# Mutations in a minibinder against a DUF3846 domain-containing protein

The target was a DUF3846 domain-containing protein from Pseudomonadota.

Target sequence: MKALLIDPAQQTITDAEVEDATDIQRLIGFDTIESDAVGATGDRLYFDEECFIRGTTGRFQIDTVIPVAGKGVIVGTDADGNLRDVQTTAEELRGRIKFQ

Starting binder sequence: RRERIKELFEELVERFGDRYPELRDIFEFMIDAVEEGKDPRTLLEKRRIGVKAFNRAMRELLGRARSEEEERELEEIIEGYREAIRELEELIRQ

Here is the predicted structure of the unmutated complex.
Amino acid sequence: MKALLIDPAQQTITDAEVEDATDIQRLIGFDTIESDAVGATGDRLYFDEECFIRGTTGRFQIDTVIPVAGKGVIVGTDADGNLRDVQTTAEELRGRIKFQ
Amino acid sequence: RRERIKELFEELVERFGDRYPELRDIFEFMIDAVEEGKDPRTLLEKRRIGVKAFNRAMRELLGRARSEEEERELEEIIEGYREAIRELEELIRQ
């Protein structure tokens, strides 16, 4: 599935490919992942549930949604929770994200 | 090492516990964990519980912070918690 990788230390949004949760964990760099909804399309932001205590450089916030420290992965999900291609484009996301 | 970890969490309670009671509960949970934990496996489990609770609370507090002063205070709490957890991790490795 197509996904977006957010790296706040570099302030980048890049294309990524994920098949399952293991790929998401690998991209984020930690096994302890959580997620929040991004918009109403079924896209979800995955991030490290221990993110504030890792000492990672950089944070980001999408729209007015809860801030995250460290890397994030956005990928689509269906009503059953299955992964799908991300609907949010990298260009669209760049207009909605604030890096800190 | 245990005494230092306790002191770090007790300082967070003293300075911030009245303003942030949900964080105080987490800090006190960690103090109890350090006092009662006899082996590394138990300490690792308690660390995970405390860090998960802390990150959940902190995301909510940071998302709702209304002033630069409040944001600075929350950042200071993050740094204090990180330091205490780092010391706890050193204890577990011994």

All structures and effects on binding were computed rather than measured.

## Trial 1: arginine 82 to lysine

Binder Arg82, in helix 4, lay against target Ile53 and Gly55. Its mutation to lysine was predicted to be neutral. Lysine kept the Ile53 contact but not the Gly55 contact, which suggested that the latter mattered little. The starting design remained the template, which was replaced only when a trial improved on it.

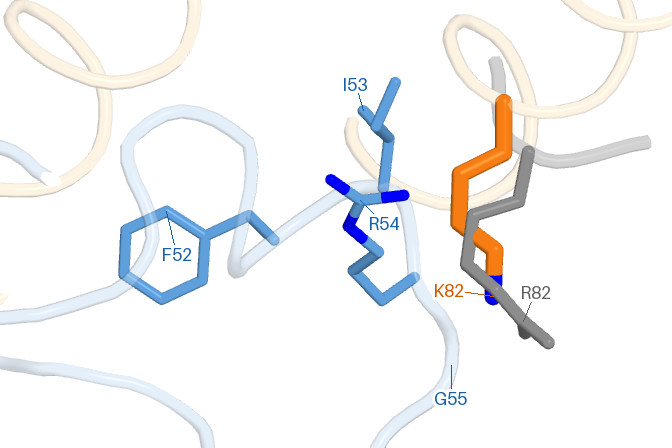
Binder arginine 82 to lysine, with the old side chain gray, the new one orange and target Phe52, Ile53, Arg54 and Gly55 blue. Throughout, dashed lines are the polar contacts of just the one model drawn; a bond that most other predictions lack is treated as absent in the text.

## Trial 2: asparagine 55 to aspartate

Binder Asn55, in helix 3, touched target Glu50 and Phe52 and hydrogen-bonded to the backbone of Cys51 and Phe52. With aspartate there, computed binding went down, and the binder could not be placed reliably. Aspartate has a similar shape but lacks the amide hydrogen-bond donor, and its charge was probably unwelcome near target Glu49 and Glu50.

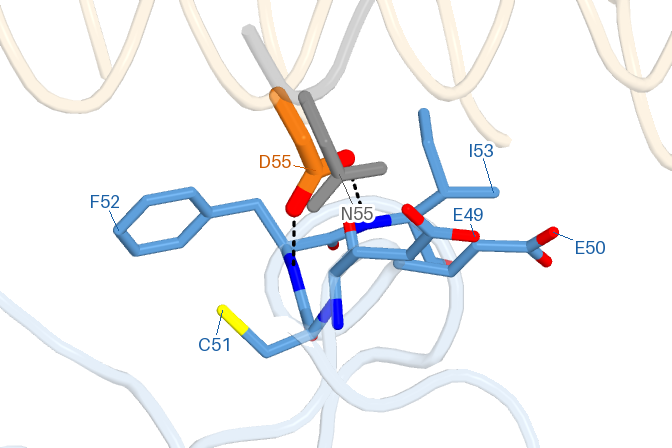
Binder asparagine 55 to aspartate, beside target Glu49, Glu50, Cys51 and Phe52.

## Trial 3: asparagine 55 to tryptophan

Binder Asn55, which bonded to the target backbone at Cys51 and Phe52, was next mutated to tryptophan. The change was predicted to be strongly deleterious. No dependable model of the complex emerged. The bulky indole presumably could not reproduce the hydrogen bonds that the small amide made with this loop.

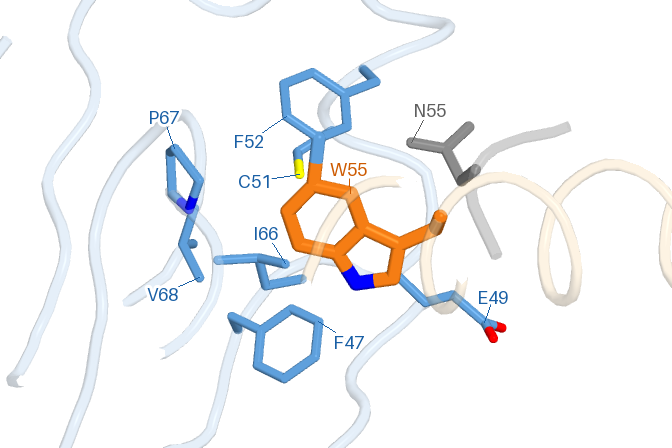
Binder asparagine 55 to tryptophan, near target Phe47, Cys51, Phe52 and Pro67.

## Trial 4: valine 51 to lysine and asparagine 55 to tyrosine

In binder helix 3, lysine replaced Val51, which rested on target Glu50 and Ile53, and tyrosine replaced Asn55, which bonded to the backbone of the same loop. Computed binding went down sharply, and the binder's position became uncertain. Lost nonpolar packing, lost hydrogen bonds or both could have been responsible.

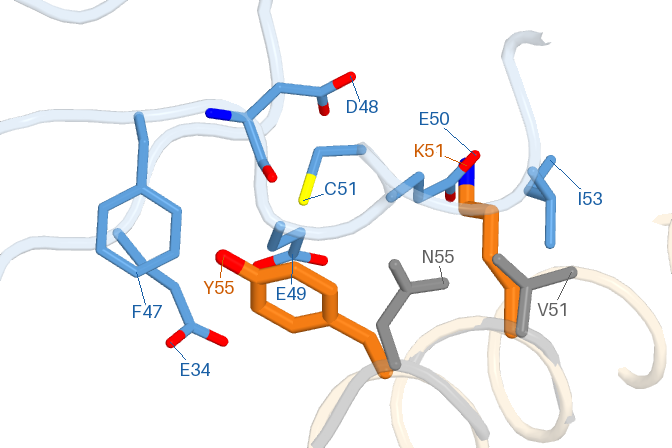
Binder valine 51 to lysine and asparagine 55 to tyrosine, laid onto the template's pose near target Glu49, Glu50 and Ile53.

## Trial 5: lysine 6 to arginine

Binder Lys6, in helix 1, had no lasting contact with the target. Mutating it to arginine left computed binding essentially unchanged. Arginine made no stable contact either, consistent with a conservative change outside the interface.

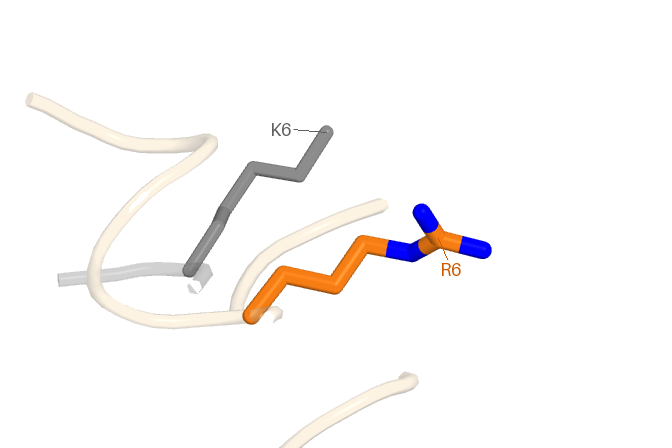
Binder lysine 6 to arginine, with no target residue close enough to be drawn.

## Trial 6: arginine 59 to methionine

Binder Arg59, in helix 3, formed a salt bridge with target Asp36 and lay against Phe47, Phe52 and Ile66. With methionine in its place, computed binding went up. Met59 kept all three hydrophobic contacts, while binder Arg56 gained salt bridges to target Glu34 and Asp36. An uncharged side chain probably suited this nonpolar patch better, leaving the acids to its neighbour. The variant became the template.

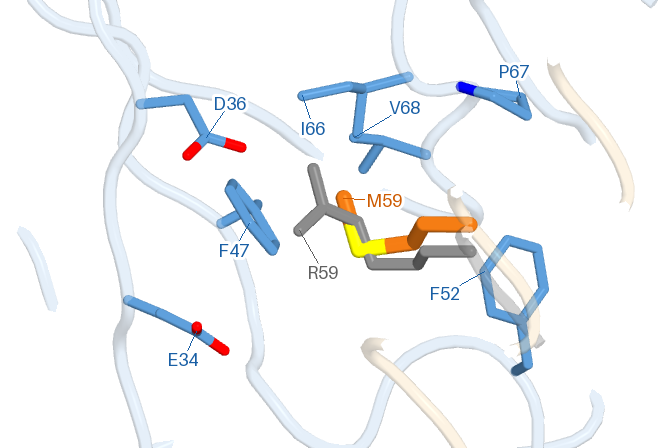
Binder arginine 59 to methionine, among target Glu34, Asp36, Phe47, Phe52 and Ile66.

## Trial 7: asparagine 55 to tryptophan and arginine 56 to asparagine

Binder Asn55, now bonded to the target backbone at Glu49, Cys51 and Phe52, became tryptophan. Binder Arg56, paired with target Glu34 and Asp36, became asparagine. Together they were predicted to be highly deleterious, and no reliable complex was obtained. Tryptophan alone had been very costly in trial 3, so the effect at position 56 could not be separated.

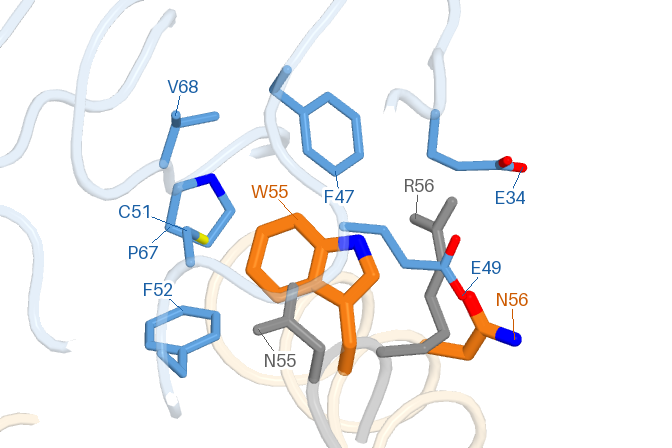
Binder asparagine 55 to tryptophan and arginine 56 to asparagine, near target Glu34, Phe47 and Phe52.

## Trial 8: leucine 23 to methionine and glycine 63 to valine

Methionine replaced binder Leu23, a helix 2 residue with no persistent target contact, and valine replaced Gly63, which grazed target Gln61 and Pro67 from helix 3. The pair was predicted to be beneficial. Val63 settled against target Pro67, whereas Met23 found no partner on the target. Added nonpolar packing was the likelier explanation, although neither mutation was tested alone. Both entered the template.

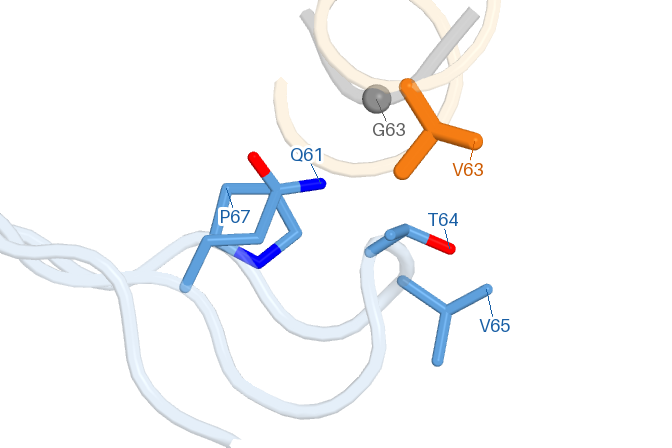
Binder glycine 63 to valine, beside target Gln61, Thr64, Val65 and Pro67.

## Trial 9: lysine 52 to arginine and methionine 59 to arginine

Binder Lys52 formed a salt bridge with target Glu49, and binder Met59 touched target Phe47, Phe52 and Pro67. When both became arginine, computed binding went down steeply. Arg52 kept the salt bridge and Arg59 paired with target Glu34 and Asp36, but binder Asn55 lost its contacts with Glu49. Returning a charge to the hydrophobic patch was a plausible cause, given trial 6, though Arg52 may have contributed.

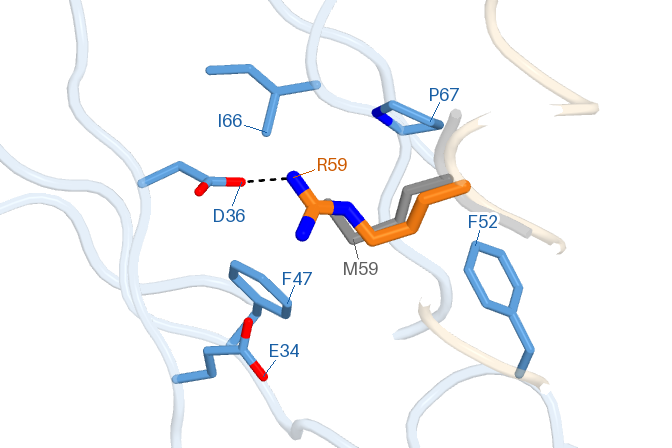
Binder methionine 59 to arginine, among target Glu34, Asp36, Phe47 and Phe52.

## Trial 10: methionine 58 to glutamate

Binder Met58, in helix 3, leaned on target Phe52. Glutamate at this position was predicted to be deleterious. It still reached the ring, but binder Asn55 no longer packed against Phe52, among other shifts. The likely cost was holding a carboxylate against an aromatic surface, partly shielded from water.

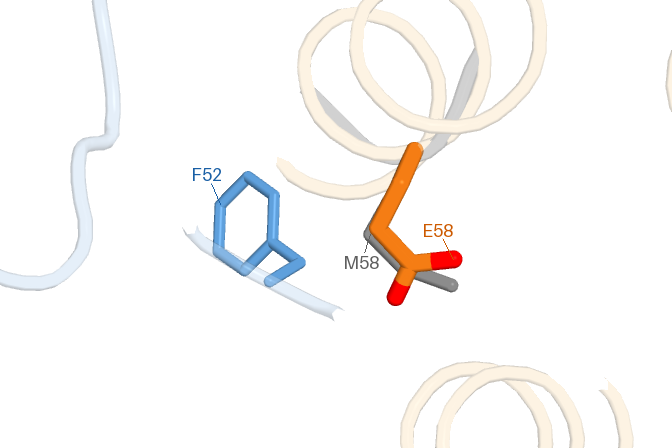
Binder methionine 58 to glutamate, next to target Phe52.

## Trial 11: glutamate 79 to arginine

Binder Glu79, in helix 4, made no consistent target contact and was mutated to arginine. Computed binding stayed about level. Arg79 did not engage the target either, which probably explained why the charge reversal was tolerated. Binder Arg82 lost a hydrogen bond to the backbone of target Ile53 at no evident cost.

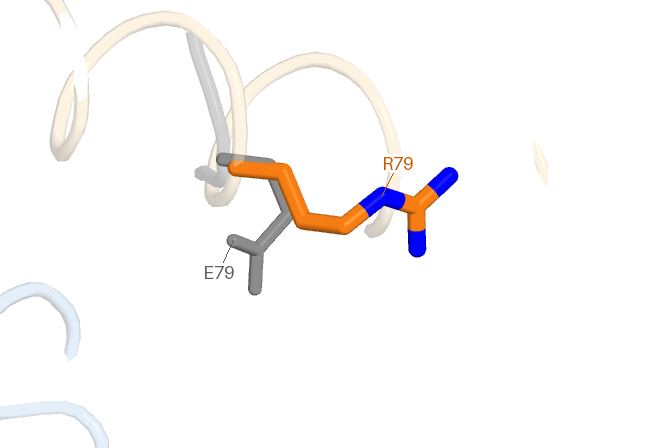
Binder glutamate 79 to arginine, with no target residue near enough to show.

## Trial 12: isoleucine 85 to threonine

Binder Ile85, in helix 4, sat against target Ile53. The mutation to threonine was predicted to be neutral. The smaller, more polar side chain only brushed Ile53, so this contact appeared dispensable, perhaps because other binder residues also covered that side chain.

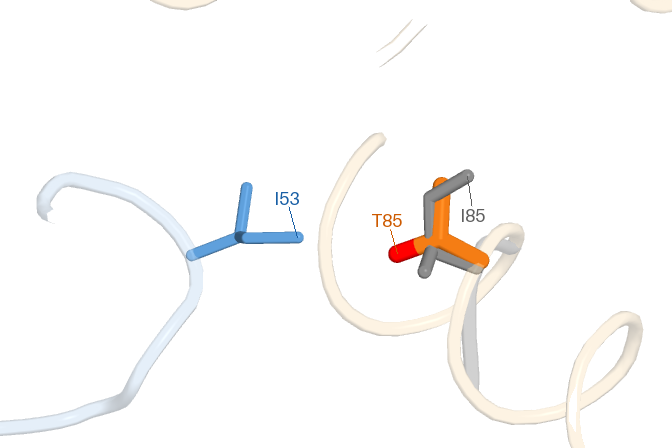
Binder isoleucine 85 to threonine, next to target Ile53.

## Trial 13: asparagine 55 to tyrosine

Tyrosine alone replaced binder Asn55, the hydrogen-bond partner of the target backbone at Glu49, Cys51 and Phe52. Computed binding went down by a wide margin. Tyr55 touched target Phe47, Cys51 and Phe52 and bonded to the backbone of Pro67, but the original hydrogen bonds disappeared, and binder Met59 lost contact with Phe47. The ring's new contacts apparently could not compensate.

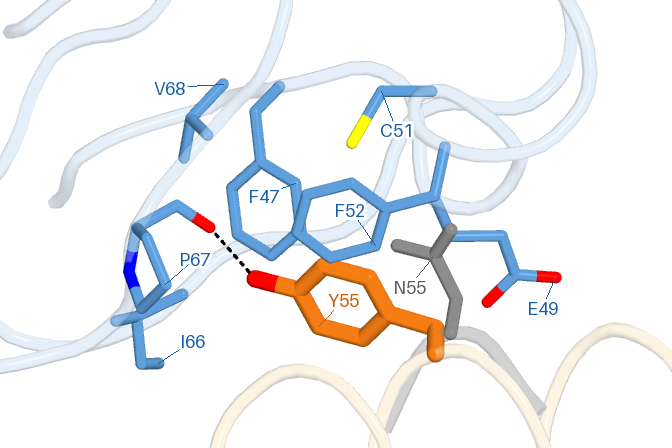
Binder asparagine 55 to tyrosine, among target Phe47, Cys51, Phe52 and Pro67.

## Trial 14: asparagine 55 to methionine and arginine 56 to aspartate

Binder Asn55, bonded to the target loop, became methionine. Binder Arg56, which engaged target Glu34, Asp36 and the backbone of Ser35, became aspartate. The combination was predicted to be severely deleterious and gave no trustworthy binding mode. Methionine lacked the amide, and aspartate may have repelled the two acids, but their shares were unresolved.

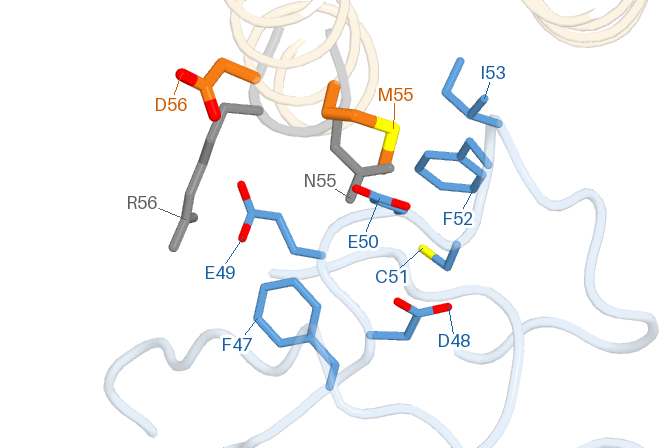
Binder asparagine 55 to methionine and arginine 56 to aspartate, beside target Phe47 through Ile53.

## Trial 15: arginine 1 to serine and lysine 52 to proline

Serine replaced binder Arg1, at the chain's start and without stable target contacts, and proline replaced Lys52, which paired with target Glu49 from helix 3. Computed binding went up. Ser1 did not engage the target, Pro52 touched Glu49 without a salt bridge, and binder Arg56 lost its packing against target Glu34. These contacts did not explain the gain, and neither mutation was isolated. Both were carried into the template.

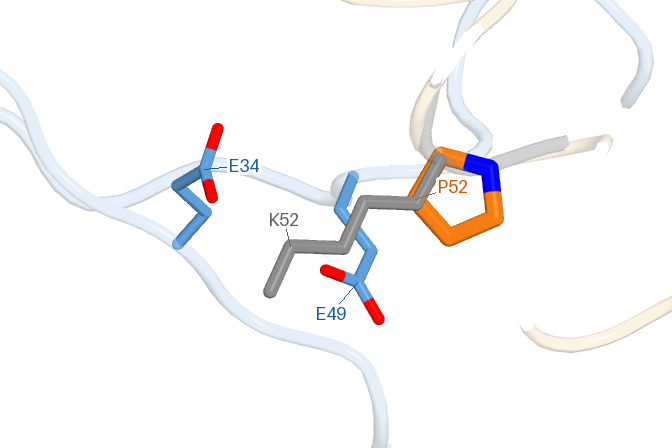
Binder lysine 52 to proline, near target Glu34 and Glu49.

## Trial 16: valine 51 to lysine and asparagine 55 to phenylalanine

Binder Val51, in contact with target Glu50 and Ile53, was mutated to lysine, and binder Asn55, bonded to the adjoining target backbone, to phenylalanine. A large drop in computed binding followed, and the complex could not be modelled with confidence. Phenylalanine's inability to replace the amide's hydrogen bonds may have been enough, leaving the role of lysine unknown.

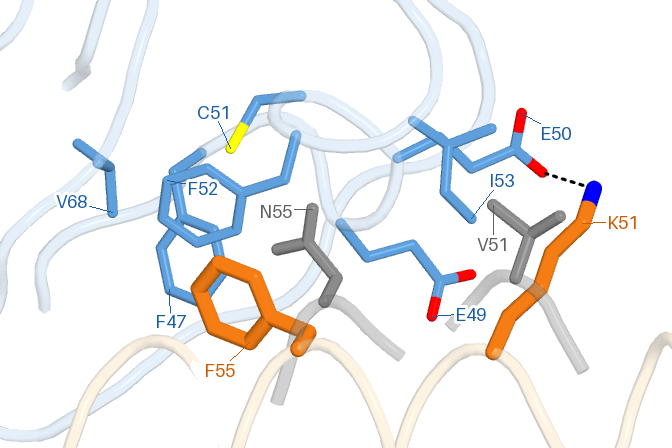
Binder valine 51 to lysine and asparagine 55 to phenylalanine, near target Glu50, Phe52 and Ile53.

## Trial 17: arginine 56 to methionine

Binder Arg56, in helix 3, formed salt bridges with Glu34 and Asp36 on a target strand. Its mutation to methionine was predicted to be strongly deleterious. Met56 lost both bridges and only skimmed target Phe47. The same exchange had helped at position 59, but position 56 faced acids rather than a hydrophobic patch and probably needed its positive charge.

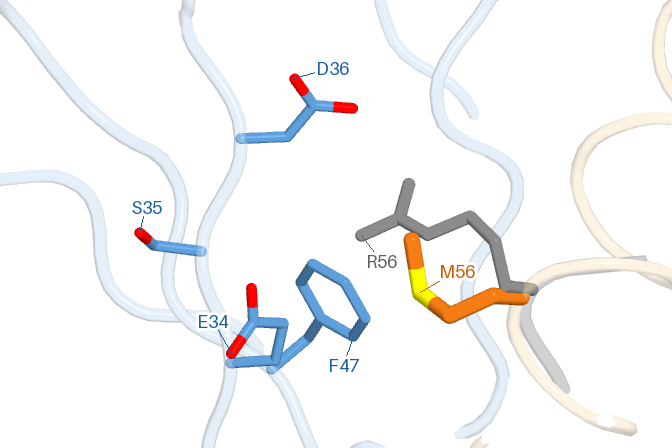
Binder arginine 56 to methionine, beside target Glu34, Ser35, Asp36 and Phe47.

## Trial 18: valine 51 to alanine and glutamate 75 to valine

Alanine replaced binder Val51, which touched target Glu50 and Ile53, and valine replaced binder Glu75, which formed a salt bridge from helix 4 to target Arg59. Computed binding went down greatly. Ala51 reached only Glu50, Val75 scarcely met target Arg59, and binder Ile85 lost contact with Ile53. Reduced packing around Ile53 and the missing salt bridge were both plausible causes.

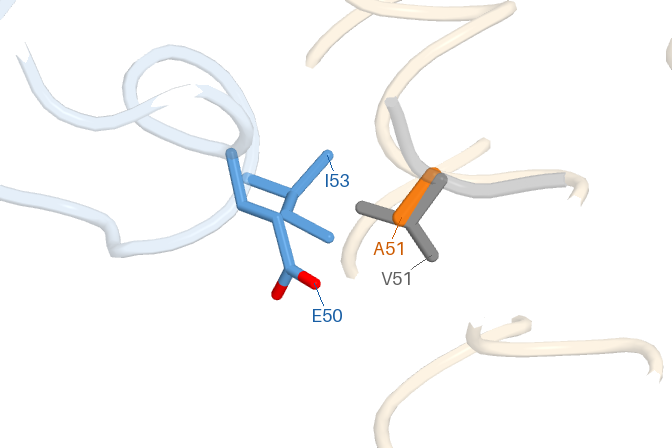
Binder valine 51 to alanine, beside target Glu50 and Ile53.

## Trial 19: asparagine 55 to glycine and isoleucine 85 to methionine

Binder Asn55, bonded to the target loop, became glycine, and binder Ile85, against target Ile53, became methionine. The prediction was a strongly deleterious effect, with no well-defined complex. Because position 85 had tolerated threonine, removal of the Asn55 side chain was the likelier cause, although methionine was not tested separately.

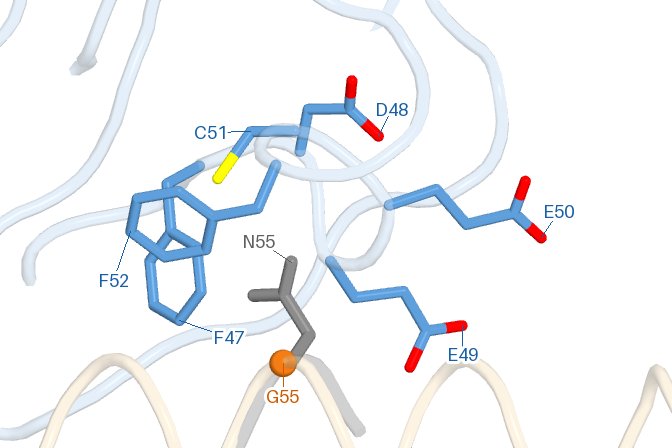
Binder asparagine 55 to glycine, beside target Glu49, Glu50, Cys51 and Phe52.

## The final design and the target's preferences

The best design came from trial 15, with computed binding far above that of the start. It carried arginine 1 to serine, leucine 23 to methionine, lysine 52 to proline, arginine 59 to methionine and glycine 63 to valine.

Final binder sequence: SRERIKELFEELVERFGDRYPEMRDIFEFMIDAVEEGKDPRTLLEKRRIGVPAFNRAMMELLVRARSEEEERELEEIIEGYREAIRELEELIRQ

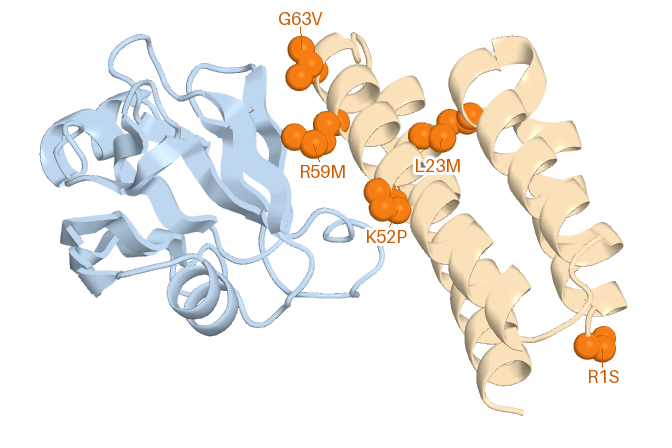
The final complex, with the target pale blue, the binder pale orange and side chains that differ from the start as orange spheres.

The predictions favored an interface centred on binder helix 3, with asparagine at position 55 bonding to the target backbone at Glu49, Cys51 and Phe52, and arginine at 56 facing target Glu34 and Asp36. Beside them, they favored nonpolar side chains: binder Met58 on target Phe52, and binder Met59 on target Phe47 and Phe52.

Other positions were supported mainly by modelled contacts or paired mutations. Binder Val51 and Phe54 covered target Ile53, binder Leu62 and Ile78 flanked target Phe52, and binder Val63 reached target Val65 and Pro67. Binder Arg47 and Glu75 supplied opposite charges to target Glu50 and Arg59, respectively. Binder positions 6, 79, 82 and 85 each tolerated a substitution.

The predictions argued against replacing binder Asn55, removing the positive charge at 56, placing charge against the target's aromatic patch from 58 or 59, and shrinking Val51 while giving up the Glu75 salt bridge.